The site on this DUF2442 domain-containing protein from Chloroflexota posed a problem of mixed chemistry. Hydrophobic side chains near the N-terminus lay among acidic loops, while a helix presented basic and polar groups, and one antibody Fv had to accommodate them all. Every structure and outcome described here was computed, and none was tested by experiment.

Target sequence: MAIFIDPVAVEPRNGYRIWVRYEDGVEGELDLSHLAGEGVFKAWDDRAFFEGVHINEEGGCVSWGCPPGSDMELDVAPDTGYARLLGITRERISAMSDEDEFFAAVEQAQRARKLAVNA

Starting Fv: VH: QVQLQESGPGLVKPSQTLSLTCSFSGFSRFIGRVSIGWIRQPSGKGLEWLAHIEYDDDKSYNPSLKSRLTISKDTSKNQVSLKITSVTAADTAVYFCARLFSNIKVFSSWGQGTLVTVSS VL: DIQMTQSTSSLSASVGDRVTITCRASQSINNDLNWYQQKPGKAVKLLIYWASLLMSGVPSRFSGSGSGTDYTLTISSLQQEDFATYFCQQSDELPFTFGQGTKLEIK

A model of the two together, with the target as the first chain:
């Protein structure tokens, strides 16, 4: 099952970090340096391109648009960013074998978040 | 910007079937990734949840209306429909559709509502 | 079914006032309590979920609190645009049920 809570705001930060806020108010910084310099993310070598990060409202995602010479948009998965802001590590997400495991982890993190709010 | 818009007949005679449609605009996600609910409000009164259909086609209905309700979606048109059979004057209300965030159970985005009057 | 009661149906206040709206559930709802704002001719707006969490874009003057059966919505300094009807809603169990609403009017 997928999570249908979309990002609504994004700002670039130093390095390869972004700040993102989601519809339900979950927000924070995401460090994307693990992608930098790999494949299509070489486009981030251009600092002005990286700082052009925005919300693609049509796709409900964080996007940089098309790199020069490409007709494919460079974006990042909104569900993965959300999970990381809930405290699920990038390493744990990478180790998950299917969407059901991912959804269960997000649901568990949301339950923990609710308990913390209620405490 | 996600926008939902209700469409309905405005006036329906008693004993007939009321058909309502919820349409999406400014929304790139398919109806198969969206959960939609229906809520109604009689004039000057409170809100009553009627039904919702989840992104995976799970359906839930308010038991107080029993089997009079049918919710369905048409993925080719990005629409969700609600039918209410055997209407009476008690079904006169403003009808809203709203996006449901299934994992936290909230109605995050609402249409502006459509008035349906049941009258002879 | 869980009954939701807003004991005050209408409340008069002035811009700048601190306003508190209350909601009581007929049984414990484990903070599965949402607050909505309704203005005539406008789409209903979700303000708060899980009793106290603000939706994105909701001004920080809105806050929610409570637990068990008793919940409150607080507006710390009332603005002109806050005059509306406010509904609580429980999402602990189906059928989802709403309070009857509290209309906030200009004094």

Residues were numbered sequentially along each chain, not by an antibody scheme. Binder residues are marked heavy or light, and all others belong to the target. Each step was made from, and compared with, the best design so far, called the parent.

The first step was heavy Phe30Tyr in CDR-H1, where the phenylalanine had no stable contact with the target. Predicted affinity rose, and the variant became the parent. The tyrosine only grazed Phe4, Pro78 and Asp79. A hydroxyl may have suited this acidic neighbourhood, but such faint contacts did not explain the gain.

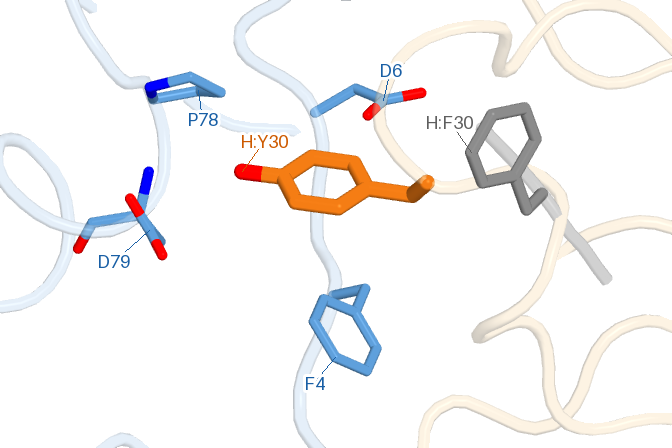
Heavy Phe30Tyr near target Phe4, Asp6, Pro78 and Asp79, with the old binder laid onto the new pose, the old side chain gray, the new one orange and target residues blue. Throughout, dashed lines are the polar contacts of just the one model drawn; a bond that most other predictions lack is treated as absent in the text.

The second step combined heavy Ile104Leu in CDR-H3, light Ser52Lys in CDR-L2 and light Phe96Trp in CDR-L3. The isoleucine had brushed Asp24 and Gln110, the serine had just reached Val117, and the phenylalanine had no regular partner. Predicted affinity was higher, and all three were carried forward. Heavy Leu104 settled against Asp24, light Lys52 against Val117 and heavy Asn103 against Glu107, although light Ser56 lost hydrogen bonds to the backbone of Tyr22 and Gly25. Different branching and a longer side chain plausibly improved the packing, but no substitution could be credited alone.

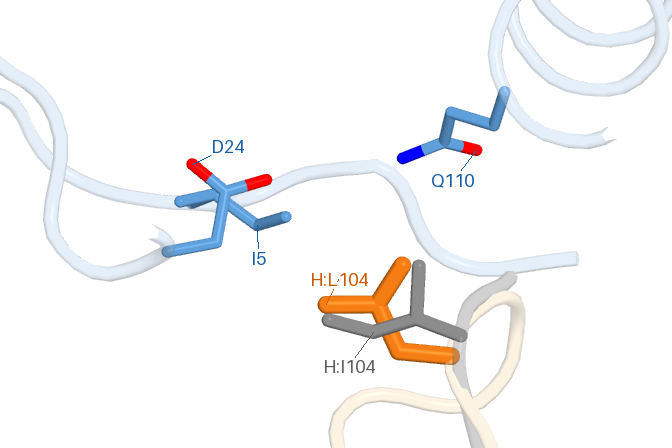
Heavy Ile104Leu with target Ile5, Asp24 and Gln110.

Next came heavy Phe101Lys, replacing a CDR-H3 ring that had rested on Ile5 and Glu23. Predicted affinity fell sharply, and the parent was kept. The lysine formed a salt bridge with Glu23 and a hydrogen bond to the Phe4 backbone, but no longer covered Ile5. Heavy Arg99 lost its own bridge to Glu23, and heavy Asn103 left Glu107. The new polar contacts probably could not repay the lost hydrophobic packing and the cost of stripping water from a charge.

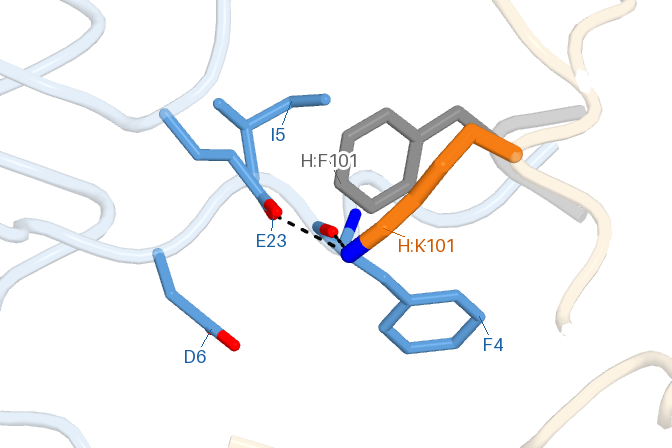
Heavy Phe101Lys with target Phe4, Ile5, Asp6 and Glu23.

Step four joined heavy Ser102Tyr and heavy Leu104Ala to light Tyr49His in the framework. The serine had touched Ala2 and the leucine Asp24, while light Tyr49 had lain against Asp24 and hydrogen-bonded to its backbone and to Arg113. By the model, this variant was much less likely to bind, and it was dropped. Heavy Tyr102 reached Ile5, Asp24 and Gln110, with a hydrogen bond to Asp24. However, heavy Ala104 made no lasting contact, light His49 scarcely met Asp24, and heavy Asn103 lost its bond to Gln110. Shortening the side chains around Asp24 likely cost more than the new tyrosine supplied.

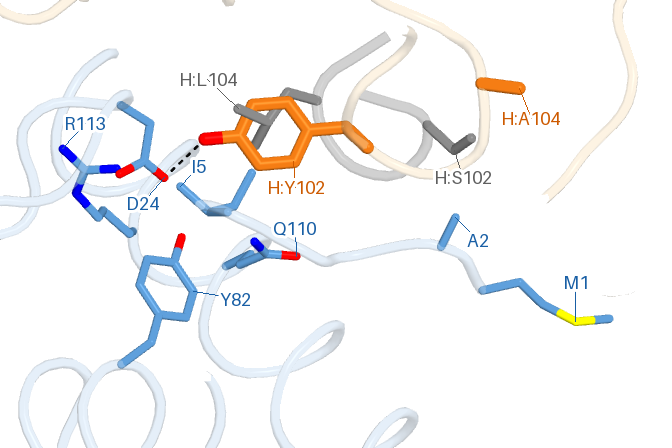
Heavy Ser102Tyr and heavy Leu104Ala with target Ala2, Ile5, Asp24, Gln110 and Arg113.

The fifth step made heavy Arg29Val, heavy Asn103Leu and light Met55Asn. The CDR-H1 arginine had paired with Asp75, the CDR-H3 asparagine had contacted Glu107 and hydrogen-bonded to Gln110, and the CDR-L2 methionine had lain across Glu23 and Asp24. Predicted affinity was far lower, so the parent stood. Heavy Val29 was out of contact, heavy Leu103 kept only Glu107, and light Asn55 merely skimmed the acidic pair. Each substitution removed an interaction, and any of them might have contributed.

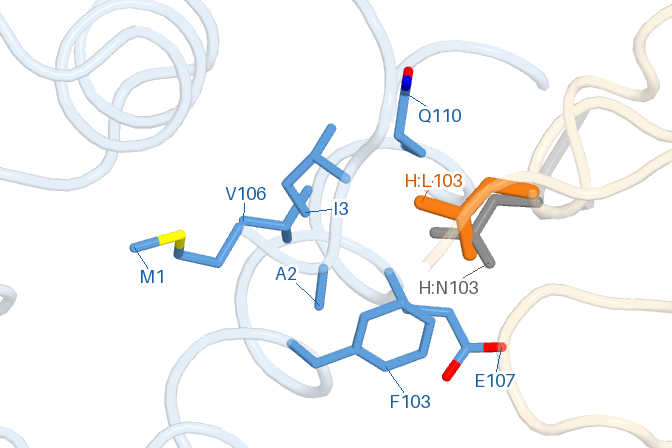
Heavy Asn103Leu with target Ile3, Phe103, Val106, Glu107 and Gln110.

In step six, heavy Phe101Lys came with heavy Leu104Gln and light Trp50Asp. The phenylalanine had covered Ile5 and Glu23, the leucine Asp24, and the CDR-L2 tryptophan the helical residues Gln110, Arg113 and Lys114. Predicted affinity fell steeply, and none was retained. The complex could not be modelled reliably, so no new contacts could be assigned. The lysine had already been damaging alone, and exchanging more nonpolar surface for polar groups may have added to the harm.

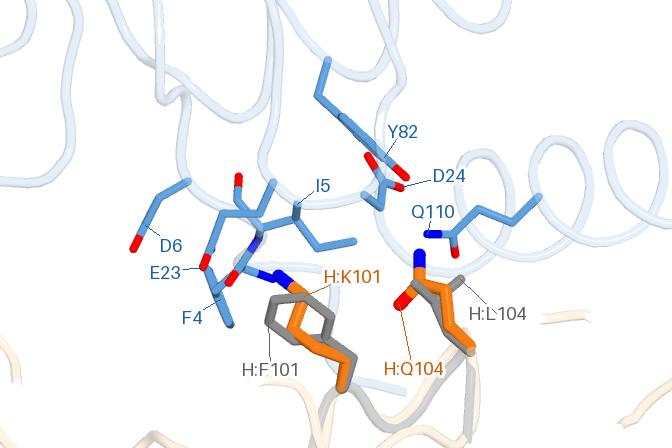
Heavy Phe101Lys and heavy Leu104Gln, with the variant laid onto the earlier design's pose, near target Phe4, Ile5, Glu23, Asp24 and Gln110.

Step seven was heavy Ser28Arg, at a CDR-H1 position in glancing contact with Glu58 and Gly59. Predicted affinity was essentially unchanged, and the parent stayed. The arginine lay against Asp6 and formed a salt bridge with it, while light Ser56 regained its bond to the Tyr22 backbone. The ion pair perhaps earned only about what it cost to desolvate and order a flexible side chain.

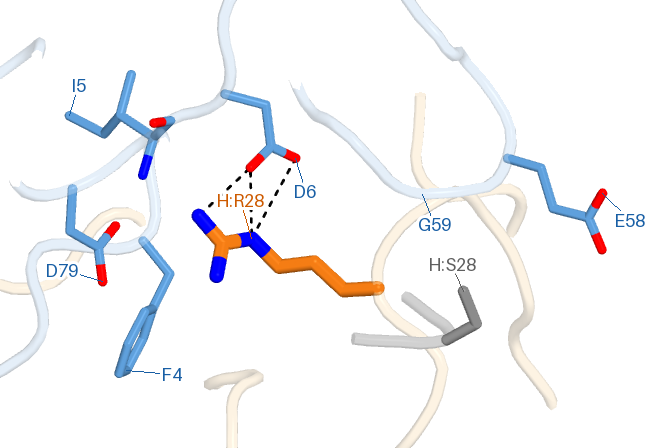
Heavy Ser28Arg with target Asp6, Glu58, Gly59 and Asp79.

The eighth step, heavy Tyr30Leu, replaced a tyrosine that in this parent leaned on Phe4 and hydrogen-bonded to Asp79. The variant was about as likely to bind, by the model, and was not adopted. The leucine had no persistent contact, but heavy Arg29 gained a salbridge to Asp6 and light Ser56 a bond to the Tyr22 backbone. These adjustments may have offset the loss.

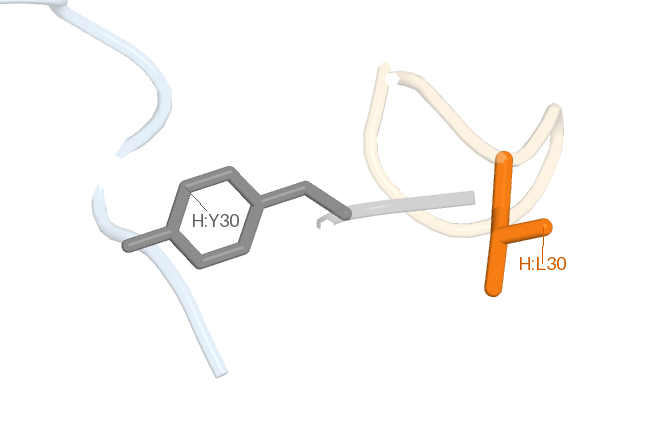
Heavy Tyr30Leu, with the old binder laid onto the new pose and no target residue close enough to draw.

Heavy Tyr55Phe followed in CDR-H2, where the tyrosine had contacted Met1 and Ala2 and hydrogen-bonded to the Met1 backbone. Predicted affinity held level, leaving the parent in place. The phenylalanine lacked that bond and sat against Met1 and Phe4, which suggested that the hydroxyl added little beyond what nonpolar contact provided.

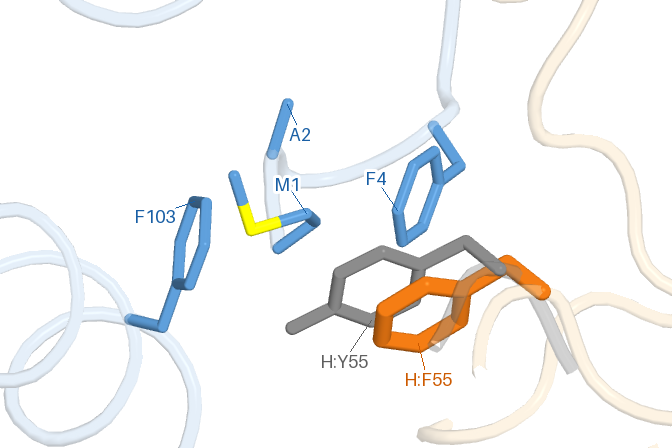
Heavy Tyr55Phe with target Met1, Ala2, Phe4 and Phe103.

Step ten combined heavy Ser28Arg, heavy Tyr55Leu and heavy Phe101Leu. The serine had grazed Glu58 and Gly59, the tyrosine had held Met1 and Ala2, and the phenylalanine had covered Ile5 and Glu23. There was no clear change in predicted affinity, and the parent remained. Heavy Arg28 now engaged Glu58 through a salt bridge and a backbone hydrogen bond, heavy Leu55 met Ala2 and Phe4, and heavy Leu101 stayed on Ile5. Aliphatic side chains seemed able to stand in for both rings, although gains and losses could have cancelled.

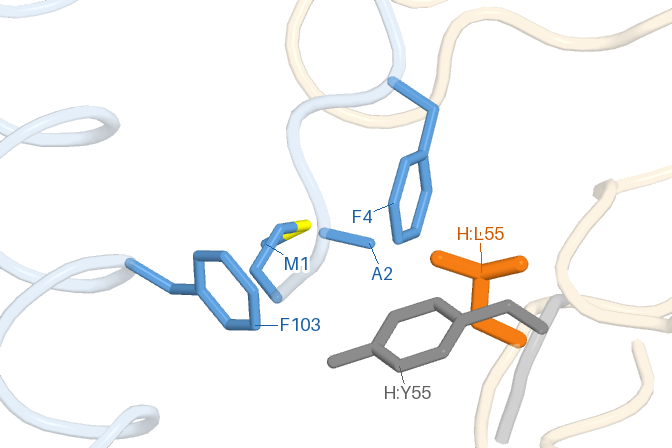
Heavy Tyr55Leu with target Met1, Ala2, Phe4 and Phe103.

The eleventh step made heavy Ile31Lys, heavy Phe101Tyr and light Asn31Asp. The CDR-H1 isoleucine had no stable partner, the phenylalanine had rested on Ile5 and Glu23, and the CDR-L1 asparagine had touched Asn118. Predicted affinity rose, and all three passed into the new parent. Heavy Tyr101 kept the ring's packing, extended it to Phe4, and hydrogen-bonded to Glu23 and the Asp6 backbone. Light Asp31 added a hydrogen bond to Asn118, while heavy Lys31 remained unengaged. Elsewhere, heavy Arg29 paired with Asp79 and heavy Tyr30 bonded to Asp6, though heavy Arg99 lost its bridge to Glu23. Adding polar bonds without uncovering Ile5 was a plausible source of the gain, but heavy Tyr101 was not tested alone.

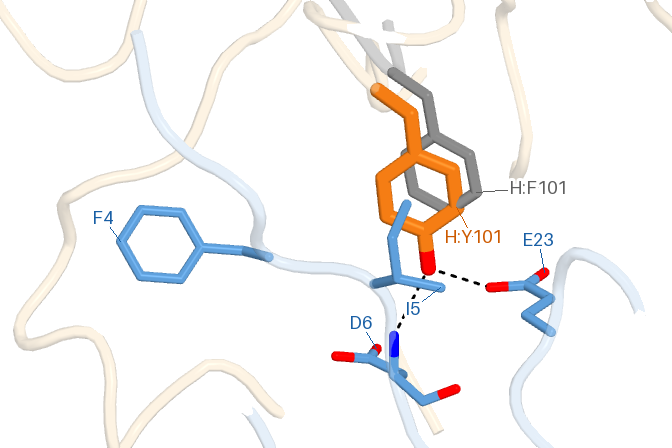
Heavy Phe101Tyr with target Phe4, Ile5, Asp6 and Glu23.

Step twelve brought together heavy Tyr30Phe, light Asp31Asn and light Trp50Glu. The tyrosine had touched Phe4 and bonded to Asp6, the aspartate had bonded to Asn118, and the tryptophan had spanned Gln110, Arg113 and Lys114. By the model, binding became far less likely, and the variant was set aside. No dependable arrangement of the complex emerged. Since the first two substitutions only restored starting residues, suspicion fell mainly on the glutamate, whose charge probably could not replace a broad ring even beside basic residues.

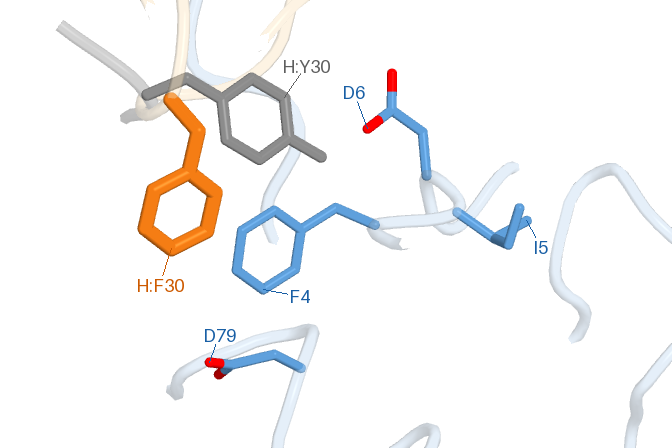
Heavy Tyr30Phe with target Phe4, Ile5, Asp6 and Asp79.

The thirteenth step comprised heavy Arg29Lys, heavy Tyr30Ile and light Trp50Tyr. The arginine had contacted Gly59 and Pro78, bonded to the Gly60 backbone and paired with Asp79. The tyrosine had engaged Phe4 and Asp6, and the tryptophan had lain along the helix. Predicted affinity was much lower, and the parent was retained. Heavy Lys29 kept Gly59 and paired with Asp75, heavy Ile30 kept Phe4, and light Tyr50 reached only Lys114. That target lysine also lost its hydrogen bond to the light Asn30 backbone and its salt bridge to light Asp32. The smaller ring may have loosened the light chain's hold on the helix, though the heavy substitutions could have shared the blame.

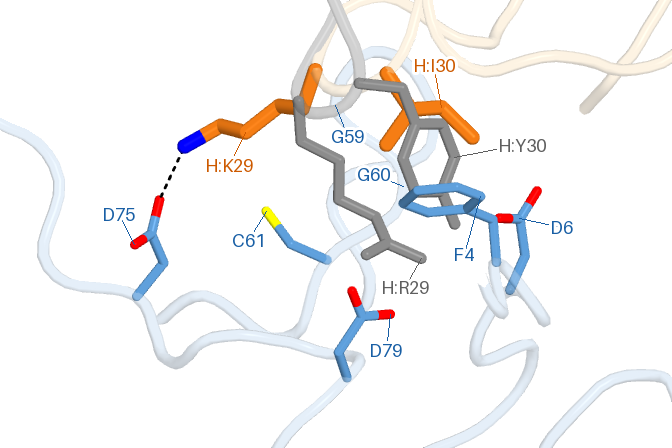
Heavy Arg29Lys and heavy Tyr30Ile with target Phe4, Asp6, Gly59, Gly60, Asp75 and Asp79.

Step fourteen was light Tyr49Trp alone, at the framework tyrosine that linked Asp24 and Arg113. Predicted affinity fell a long way, and the substitution was not kept. The model gave no trustworthy placement from which to read contacts. An indole is bulkier and lacks the phenolic hydroxyl, so it presumably could not reproduce the tyrosine's fit and hydrogen bonds.

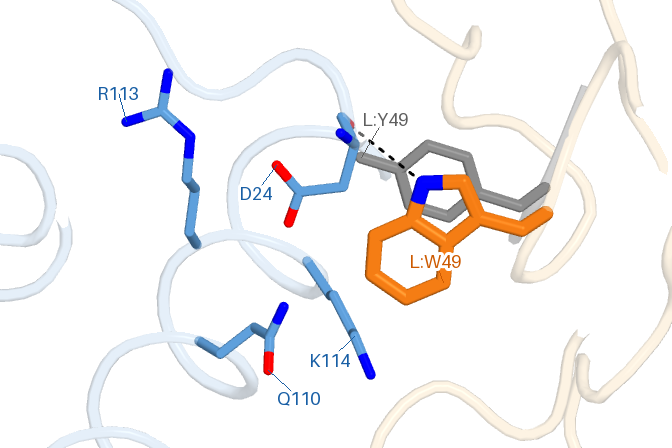
Light Tyr49Trp with target Asp24, Gln110, Arg113 and Lys114.

In step fifteen, heavy Leu104Asn replaced a leucine nestled against Ile5 and Asp24. Predicted affinity was lower, and the parent stood. The asparagine gave up both contacts for a hydrogen bond to Gln110. Nearby, heavy Tyr101 came off Phe4, and heavy Arg99 switched its salt bridge from Asp6 to Glu23. As leucine and asparagine are similar in shape, the loss of nonpolar character was the likely cause.

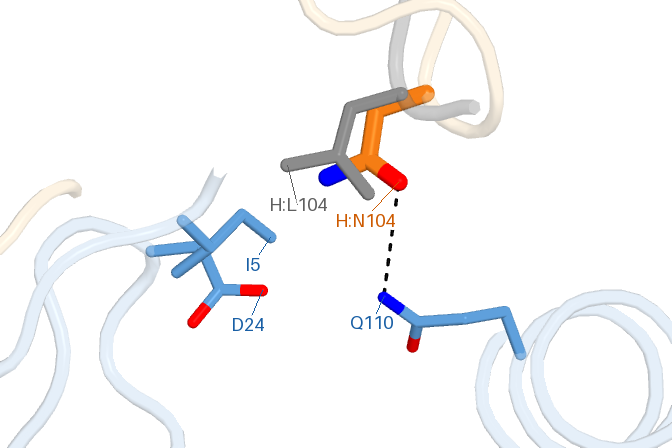
Heavy Leu104Asn with target Ile5, Asp24 and Gln110.

The best design overall was the one from step eleven. It carried Phe30Tyr, Ile31Lys, Phe101Tyr and Ile104Leu in the heavy chain, and Asn31Asp, Ser52Lys and Phe96Trp in the light chain. Its predicted affinity was far higher than that of the starting Fv, and its interface was modelled with confidence.

Final Fv: VH: QVQLQESGPGLVKPSQTLSLTCSFSGFSRYKGRVSIGWIRQPSGKGLEWLAHIEYDDDKSYNPSLKSRLTISKDTSKNQVSLKITSVTAADTAVYFCARLYSNLKVFSSWGQGTLVTVSS VL: DIQMTQSTSSLSASVGDRVTITCRASQSINDDLNWYQQKPGKAVKLLIYWAKLLMSGVPSRFSGSGSGTDYTLTISSLQQEDFATYFCQQSDELPWTFGQGTKLEIK

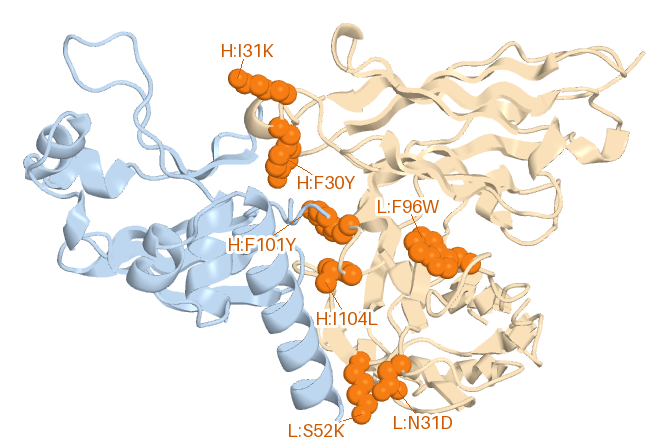
The whole final complex, with the target pale blue, the binder pale orange and the side chains that differ from the start as orange spheres.

Taken together, the predictions favored packing supplemented by polar bonds. Around Phe4, Ile5, Glu23 and Asp24, that meant a hydrophobic body at heavy 101, with tyrosine in the best design, and leucine at heavy 104. On the light chain they favored Tyr49 between Asp24 and Arg113, and Trp50 across the helix, although the tryptophan was only ever replaced alongside other residues. Polar support came from heavy Arg29 at Asp79, heavy Arg33 at Glu99, heavy Arg99 at Asp6 and heavy Asn103 at Gln110. Light Asp31 and light Asp32 held Asn118 and Lys114, while light Met55 and light Ser56 lay along Glu23. Heavy 28, 30 and 55 appeared more tolerant, and an added salt bridge from heavy 28 brought no clear benefit. The predictions argued against lysine at heavy 101, a small or polar residue at heavy 104, histidine or tryptophan at light 49, and an acid or smaller ring at light 50. Despite the target's many charges, no variant that traded its central packing for a complementary charge kept its predicted affinity.